# Nanobody variants against a carboxypeptidase regulatory-like domain

The target is a carboxypeptidase regulatory-like domain-containing protein from Planctomycetaceae.

Target sequence: MNSFIRPRLAGAVLLALFISAGCGGKSEDLPETVAVSGVVTYKGNPVPEATIMLYPVQGRKPASGRSDAEGKFTLTTFNKDDGALPGEHQVTVNAFQSTPEGVSMKSSIPTKYSNPSSSPLKVTVSETEPELKLELTD

Starting nanobody: EVQLVESGGGLVQPGGSLTLSCAASGSISSYYATAWYRQAPGKKRELVAGIIGDGGTQYADSVKGRFTISRDNAKNSVYLQMNSLRAEDTAVYYCAVIGFFDDQKIHWGQGTLVTVSS

A model of the two together, with the target as the first chain:
Amino acid sequence: MNSFIRPRLAGAVLLALFISAGCGGKSEDLPETVAVSGVVTYKGNPVPEATIMLYPVQGRKPASGRSDAEGKFTLTTFNKDDGALPGEHQVTVNAFQSTPEGVSMKSSIPTKYSNPSSSPLKVTVSETEPELKLELTD
Amino acid sequence: EVQLVESGGGLVQPGGSLTLSCAASGSISSYYATAWYRQAPGKKRELVAGIIGDGGTQYADSVKGRFTISRDNAKNSVYLQMNSLRAEDTAVYYCAVIGFFDDQKIHWGQGTLVTVSS
């Protein structure tokens, strides 16, 4: 007499279906990204709480990140920390001066980095270069 | 030089709302930032809210959650939505643009008076 244990083999097939098919449909509609991290410095000092944007030359969706106290950042395009589209990007960096009185619009770094049209920063995103070094100058 | 013209100021009761508008004579996307400042009698001019070129915003702590800055680059216009107004919001409000040069020179509008009073 075949036992009801055969449904357990069907359960293993259902488990494989859960792993392979049902949860992945939305991710197949998104372009593949490359995980990217980096560090941003100005005059050799970390730039904390900076907003970093990578604007792809080919593609529509920028990557973004915010630096920590050591100037370290990770990038997000579609899902947290998934990085950036592969290829060449124009880079902007923005950081505000801290003041004892509160918030300021004054930049703590040269303002040329704040606009894609004026920023001299370009990077190439690839799997072989997973870490960016953004060394800002006057 | 860019000209900035503010409008939408006036008298409003506490808890009320106003929208300030600023029309620029030239492209606001040519500047590092656009902002609203205010100056109450006998006080220093202070930042209220600002937007930078990539869309990042800053707000004074006293206005967070009540005020919203926005811009329309196609119309060369900047807006300040002010909700839940308080007597201490009474001031002349100035539109400003901030240049890219190292000194980040601020170009001011003429101002619009907001009075919050019963």
């Amino acid at each position: 007499m075949n036992s009801f244990i055969r449904p357990r083999l069907a359960g293993a097939v259902l488990l494989a279906l859960f792993i392979s098919a049902g949860c992945g449909g939305k991710s197949e509609d998104l372009p593949e990204t490359v995980a990217v991290s980096g560090v941003v410095t100005y005059k050799g000092n970390p730039v904390p709480e900076a907003t970093i944007m990578l604007y792809p030359v080919q593609g529509r969706k920028p990557a973004s990140g915010r630096s920590d106290a050591e100037g370290k950042f990770t990038l997000t395009t579609f899902n947290k920390d998934d990085g950036a589209l592969p290829g060449e990007h124009q880079v902007t960096v923005n950081a505000f001066q801290s003041t004892p009185e509160g918030v300021s619009m004054k930049s703590s770094i040269p303002t040329k980095y704040s606009n894609p049209s004026s920023s001299p920063l370009k990077v190439t995103v690839s799997e072989t270069e997973p870490e960016l070094k953004l060394e800002l100058t006057d | 030089e860019v000209q900035l013209v503010e409008s939408g100021g006036g008298l409003v009761q506490p808890g009320g709302s106003l929208t300030l508008s600023c029309a620029a004579s030239g492209s606001i996307s040519s500047y590092y930032a656009t902002a609203w400042y205010r100056q109450a009698p006998g006080k220093k001019r202070e930042l209220v809210a600002g937007i930078i070129g990539d869309g990042g915003t800053q707000y004074a702590d006293s206005v967070k959650g009540r005020f919203t800055i926005s811009r329309d680059n196609a119309k060369n216009s900047v807006y300040l939505q002010m909700n839940s107004l308080r007597a201490e919001d009474t001031a002349v409000y100035y539109c400003a643009v901030i240049g890219f040069f190292d000194d980040q020179k601020i170009h001011w509008g003429q101002g619009t008076l907001v009075t919050v009073s019963s």

All structures and binding effects described here are computed predictions, not measurements.

## Round 1

Problem: Binder Ile51, in CDR2, only grazes target Met105. What does I51W do?

Solution: The predicted loss is large, and no reliable pose emerges. Tryptophan may be too bulky for this position.

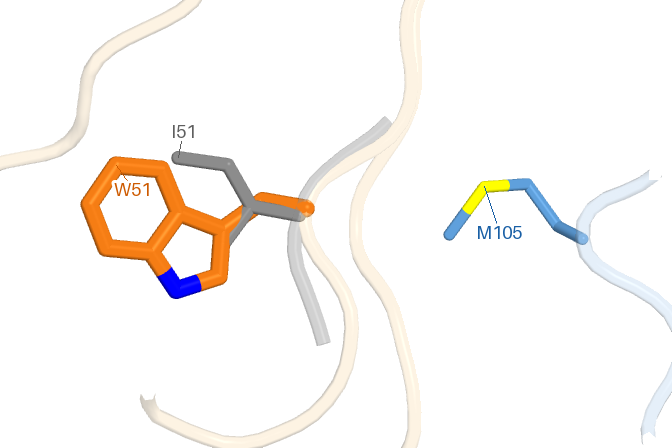
I51W overlaid on the starting pose near target Met105, with the old side chain gray, the new one orange and the target blue. The close-ups each come from a single predicted structure, whose polar contacts are dashed; the text goes by what most predictions agree on, which may be fewer bonds.

## Round 2

Problem: Binder Gln58 (CDR2) lies against target Phe96, Val103 and Met105 and hydrogen-bonds to the Ser104 backbone. In CDR3, Gln104 contacts target Lys106, Ser107 and Thr111, while binder Lys105 has no stable partner. How does Q58I+Q104D+K105F fare?

Solution: It comes out far behind in the prediction. Without a dependable pose, no single swap can be blamed.

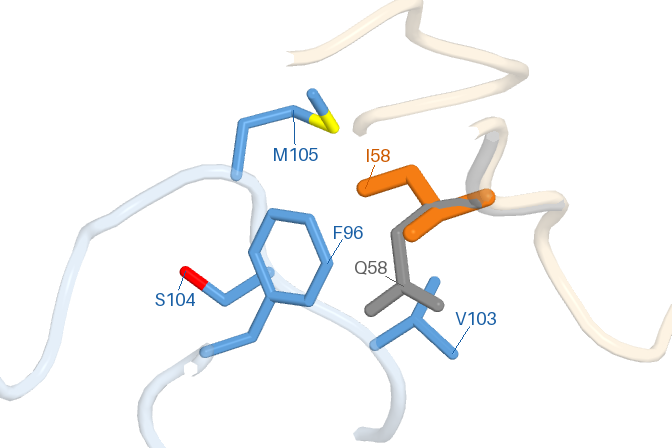
Q58I overlaid on the starting pose, with target Phe96, Val103, Ser104 and Met105.

## Round 3

Problem: What if Q58F alone puts a ring where the binder's glutamine meets target Phe96 and Val103 to Met105?

Solution: The swap is expected to reduce affinity sharply. No convincing complex forms; phenylalanine cannot hydrogen-bond to target Ser104, which may explain why.

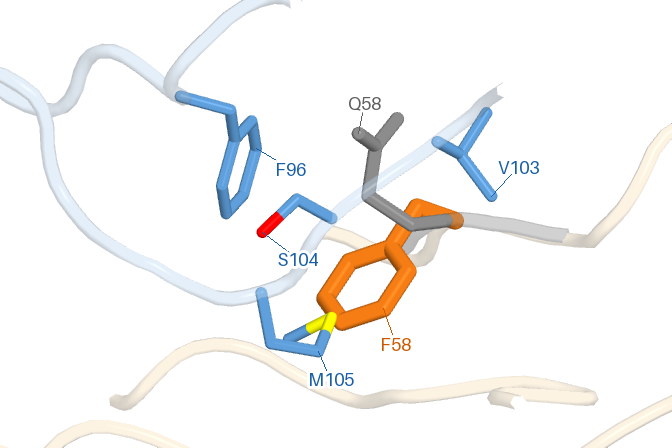
Q58F overlaid on the starting pose, with target Phe96, Val103, Ser104 and Met105.

## Round 4

Problem: Leucine is closer to glutamine in size. How does Q58L suit the same target patch?

Solution: The predicted effect is strongly negative, again without a settled pose. Together, these swaps suggest that the site needs glutamine's amide as well as its packing.

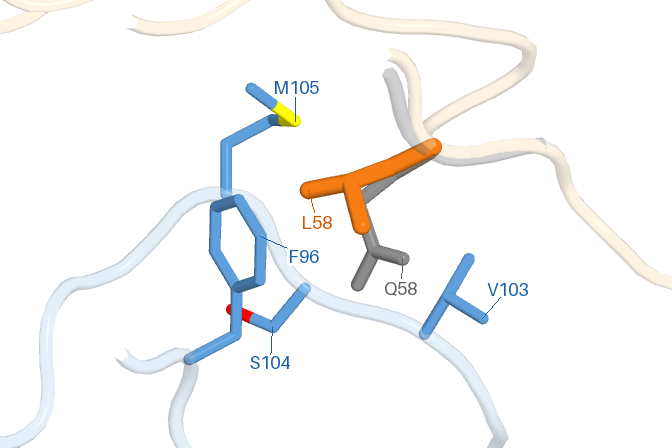
Q58L overlaid on the starting pose, with target Phe96, Val103, Ser104 and Met105.

## Round 5

Problem: Binder Asp54, in CDR2, hydrogen-bonds to Asn94 on a target strand. What follows from D54N?

Solution: A large predicted gain makes this the incumbent, the best design so far. Asn54 bonds to the backbone of target Ser114, and nearby contacts rearrange. Unlike aspartate, asparagine can donate a hydrogen bond to a carbonyl, and shedding the charge may also ease burial.

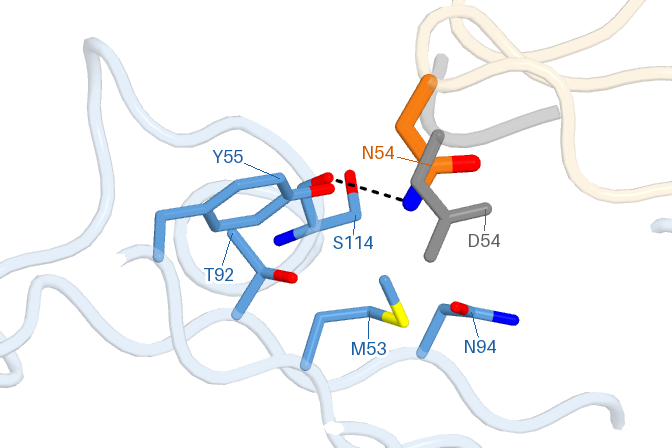
D54N with target Thr92, Asn94 and Ser114.

## Round 6

Problem: Binder Phe101, in CDR3, rests against target Tyr42, Ser107, Ile109, Pro110 and Thr111. What does F101N do?

Solution: It is predicted to be beneficial and is carried forward. Asn101 merely brushes target Thr111, but binder Tyr32 and Asn54 gain hydrogen bonds to the target's Met105 backbone and Thr92, respectively. Removing the ring may let the other loops seat better.

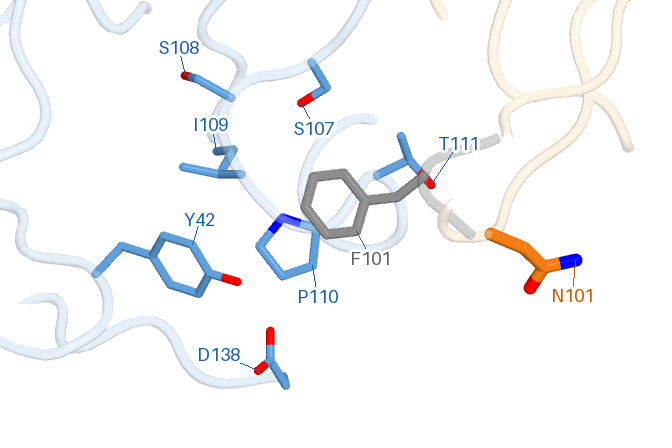
F101N with target Tyr42, Ile109, Pro110 and Thr111.

## Round 7

Problem: Binder Tyr32, in CDR1, bonds to the target's Met105 backbone and leans on its Ser107, Thr111 and Ser114. How does Y32H compare?

Solution: It falls far behind in the prediction. His32 keeps that bond and adds one to target Ser114, but binder Asn54 loses two. The smaller ring probably fills the space less well.

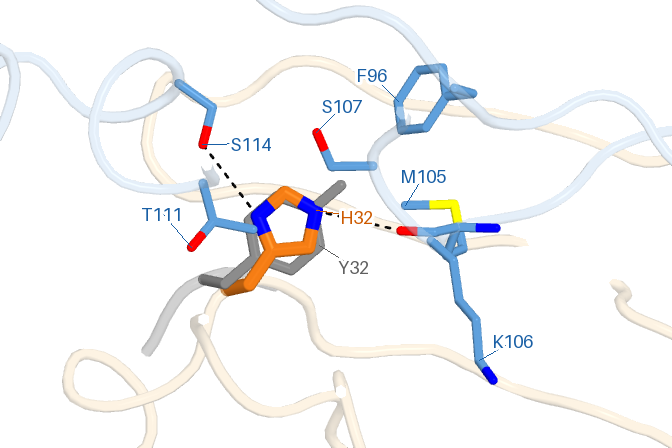
Y32H with target Met105, Ser107, Thr111 and Ser114.

## Round 8

Problem: Binder Asn54 now bonds to target Tyr55, Thr92, Asn94 and Ser114. Binder Gln58 holds the target's Ser104 backbone, and binder Asn101 skims target Thr111. What about N54D+Q58I+N101G?

Solution: The combination is predicted to be strongly deleterious. Gly101 gains a backbone bond to target Thr111, but binder Asp54 and Ile58 make no hydrogen bonds to the target. Earlier rounds suggest those two as likely causes.

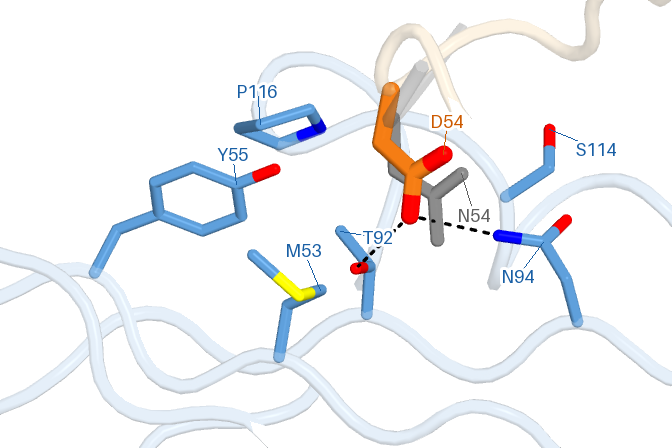
N54D with target Tyr55, Thr92, Asn94 and Ser114.

## Round 9

Problem: Binder Ile52, in CDR2, sits against target Asn94 and Phe96. What is the effect of I52Y?

Solution: A large loss is predicted, with no trustworthy pose. There is probably too little room for the ring.

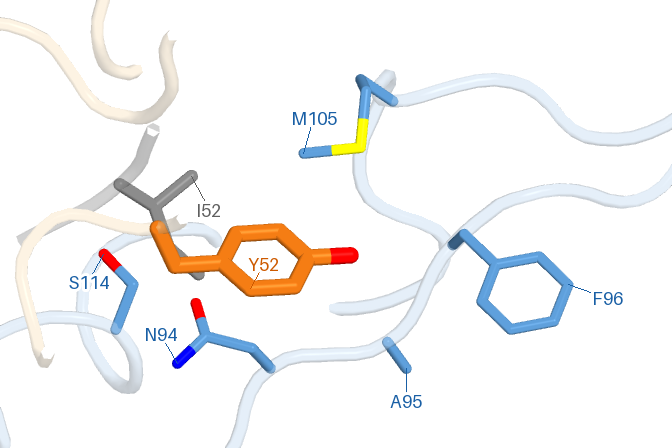
I52Y with target Asn94 and Phe96.

## Round 10

Problem: I52V shortens the same side chain beside target Asn94 and Phe96. What happens?

Solution: The swap is predicted to be neutral, so the incumbent stays. Valine keeps both contacts, suggesting that isoleucine's extra carbon adds little.

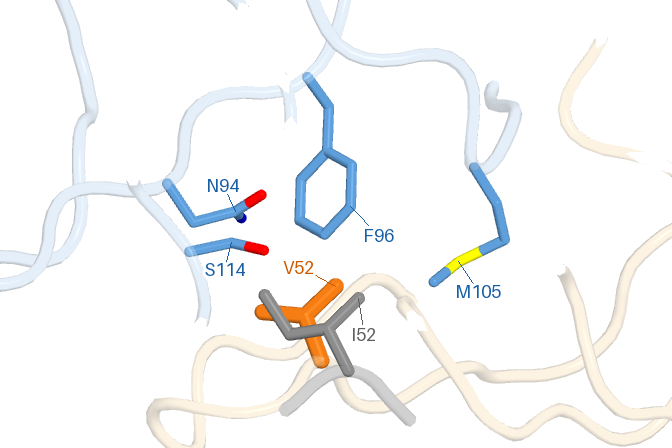
I52V with target Asn94 and Phe96.

## Round 11

Problem: Binder Ile52 touches target Asn94 and Phe96. In CDR3, Phe100 meets target Thr111, Lys112 and Asn115, while binder Asn101 grazes Thr111. How does I52T+F100Y+N101G fare?

Solution: It comes out ahead in the prediction and becomes the incumbent. Thr52 keeps both contacts, Tyr100 covers target Thr111 and Asn115, and the binder's Gly101 backbone bonds to that threonine. Added hydroxyls may suit this polar surface, but this round cannot separate the swaps.

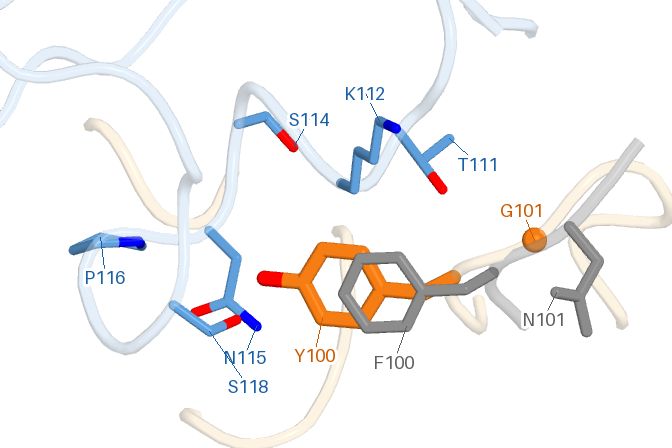
F100Y+N101G with target Thr111, Lys112 and Asn115.

## Round 12

Problem: Binder Thr57 (CDR2) brushes target Phe96, binder Ile98 (CDR3) meets target Met105, and binder Tyr100 covers target Thr111 and Asn115. What does T57S+I98F+Y100R do?

Solution: Affinity is expected to drop steeply. Ser57 and Phe98 keep the old contacts, and Arg100 bonds to target Thr111 and Ser118, while binder Gly101 loses its bond. Crowding at 98 or losing the ring at 100 could be responsible.

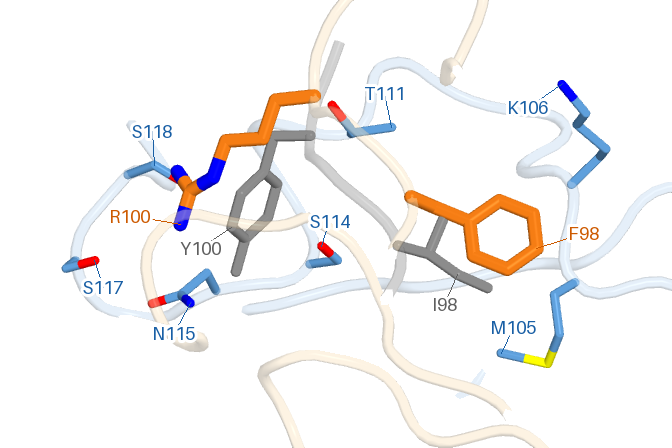
I98F+Y100R with target Met105, Thr111, Asn115 and Ser118.

## Round 13

Problem: Y100N replaces the binder's ring over target Thr111 and Asn115 with a small amide. What results?

Solution: The predicted effect is negative. Asn100 scarcely reaches target Thr111, and new hydrogen bonds elsewhere apparently fail to offset the lost packing.

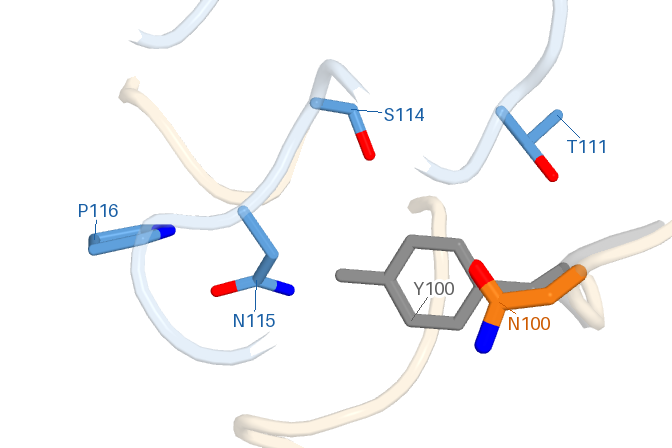
Y100N with target Thr111 and Asn115.

## Round 14

Problem: Binder Tyr32 now bonds to target Asn94 while resting on Ser107, Thr111 and Ser114. How does Y32L perform?

Solution: It brings a large predicted loss. Leu32 makes only glancing contact, and binder Thr52 and Asn54 also lose contacts. As with histidine, the changes suggest that tyrosine helps seat CDR2.

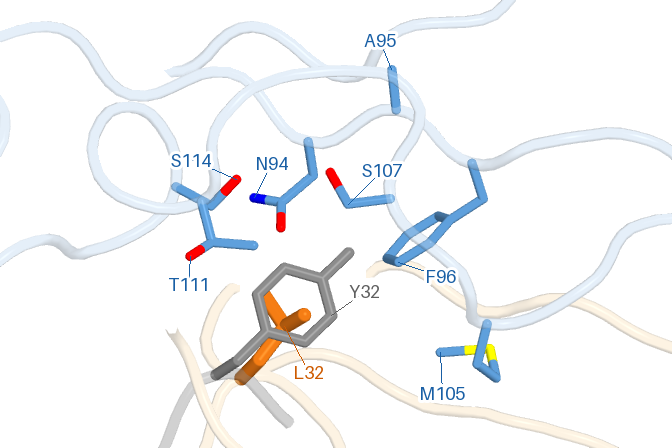
Y32L with target Asn94, Ser107, Thr111 and Ser114.

## Round 15

Problem: Binder Thr52 meets target Asn94 and Phe96, binder Asn54 engages target Thr51, Met53 and Thr92, and binder Gly101 bonds to target Thr111. What about T52V+N54Q+G101D?

Solution: It trails the incumbent badly in the prediction. Val52 keeps its packing, but Gln54 trades its strand contacts for target Pro116, and binder Asp101 loses the backbone bond. Glutamine may be too long, though its effect is not isolated.

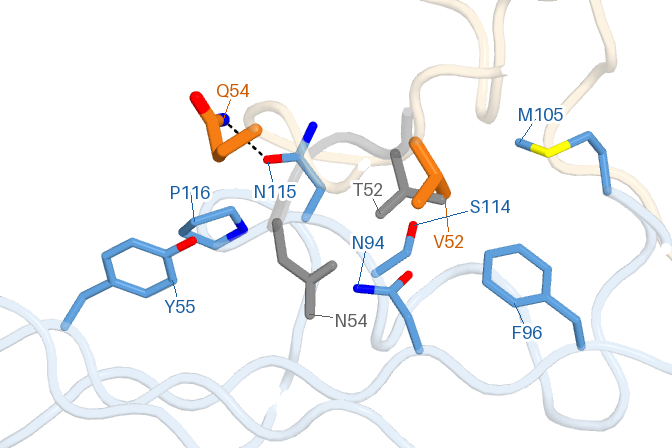
T52V+N54Q with target Asn94, Phe96 and Pro116.

## Round 16

Problem: What does G101D do alone, where the binder's backbone bonds to target Thr111?

Solution: It is expected to reduce affinity. Asp101 makes no lasting contact, and the backbone of binder Tyr100 bonds to target Thr111 instead. A charged side chain may disturb the loop shape that glycine allows.

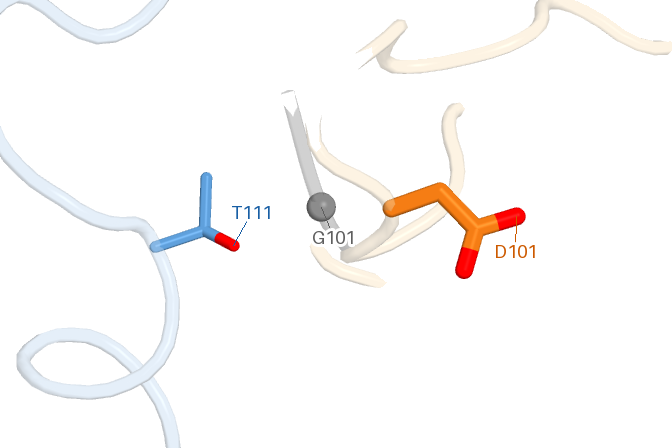
G101D with target Thr111.

## Round 17

Problem: Y100F removes the hydroxyl from the binder's ring on target Thr111 and Asn115. How does it compare?

Solution: The swap is predicted to be deleterious, which supports a contribution from tyrosine in round 11. Phenylalanine touches the same residues, so the contacts do not explain the difference.

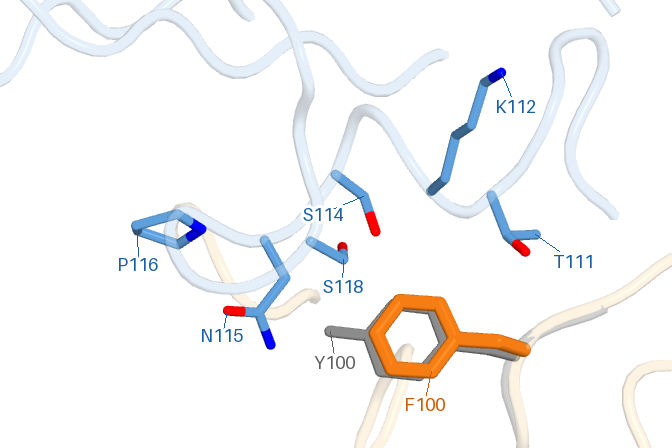
Y100F with target Thr111 and Asn115.

## Round 18

Problem: Binder Gly50, in CDR2, lies just within reach of target Met105. What does G50D do?

Solution: The predicted loss is large, and no credible pose is found. Aspartate probably forces bulk and charge into a tight, hydrophobic spot.

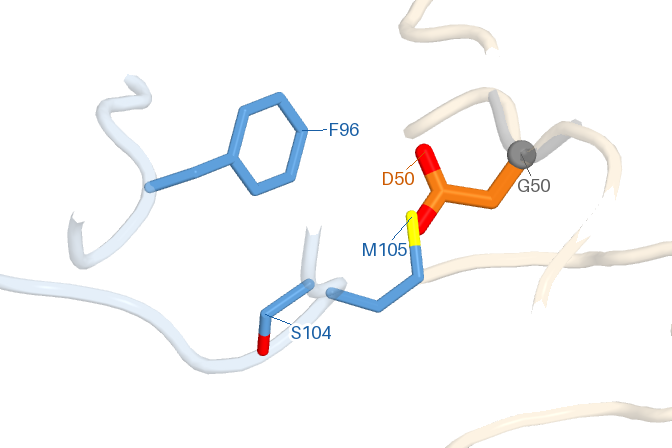
G50D overlaid on the incumbent's pose, with target Phe96, Ser104 and Met105.

## The best design and what this target wants

The round 11 design is best overall. It differs from the start by I52T+D54N+F100Y+F101G and comes out far ahead of it in the prediction, with a confidently modelled interface.

Final sequence: EVQLVESGGGLVQPGGSLTLSCAASGSISSYYATAWYRQAPGKKRELVAGITGNGGTQYADSVKGRFTISRDNAKNSVYLQMNSLRAEDTAVYYCAVIGYGDDQKIHWGQGTLVTVSS

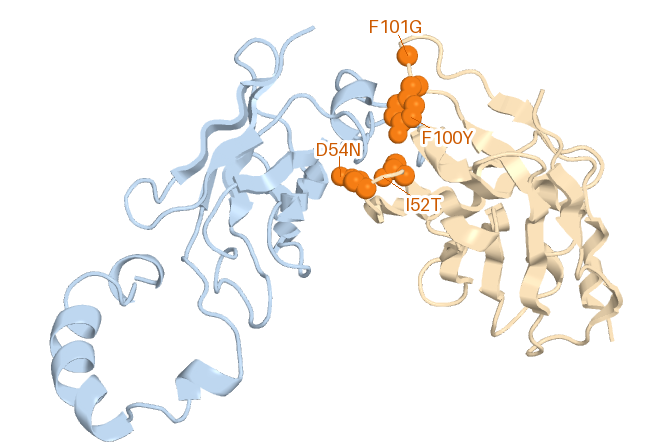
The final complex, with the target pale blue, the binder pale orange and side chains that differ from the start as orange spheres.

The predictions favor a binder that combines packing with neutral hydrogen-bonding groups. Binder Leu47 (framework), Gln58 and Ile98 gather around the target loop bearing Met105, and glutamine, which also bonds to that loop's backbone, is preferred at 58 over the hydrophobic alternatives tried. Against the target's strands, the preference is for the short amide of asparagine at binder position 54 and a compact, branched residue such as threonine at 52.

Around target Thr111, Ser114 and Asn115, the predictions favor tyrosines at binder positions 32 and 100, with a small, uncharged residue at 101. Binder Gln104 bonds to the target backbone at Met105 and Ser107, though it is never swapped alone.

On the binder, the predictions argue against large rings at 51 and 52, aspartate at 50, 54 and 101, and smaller replacements for either tyrosine.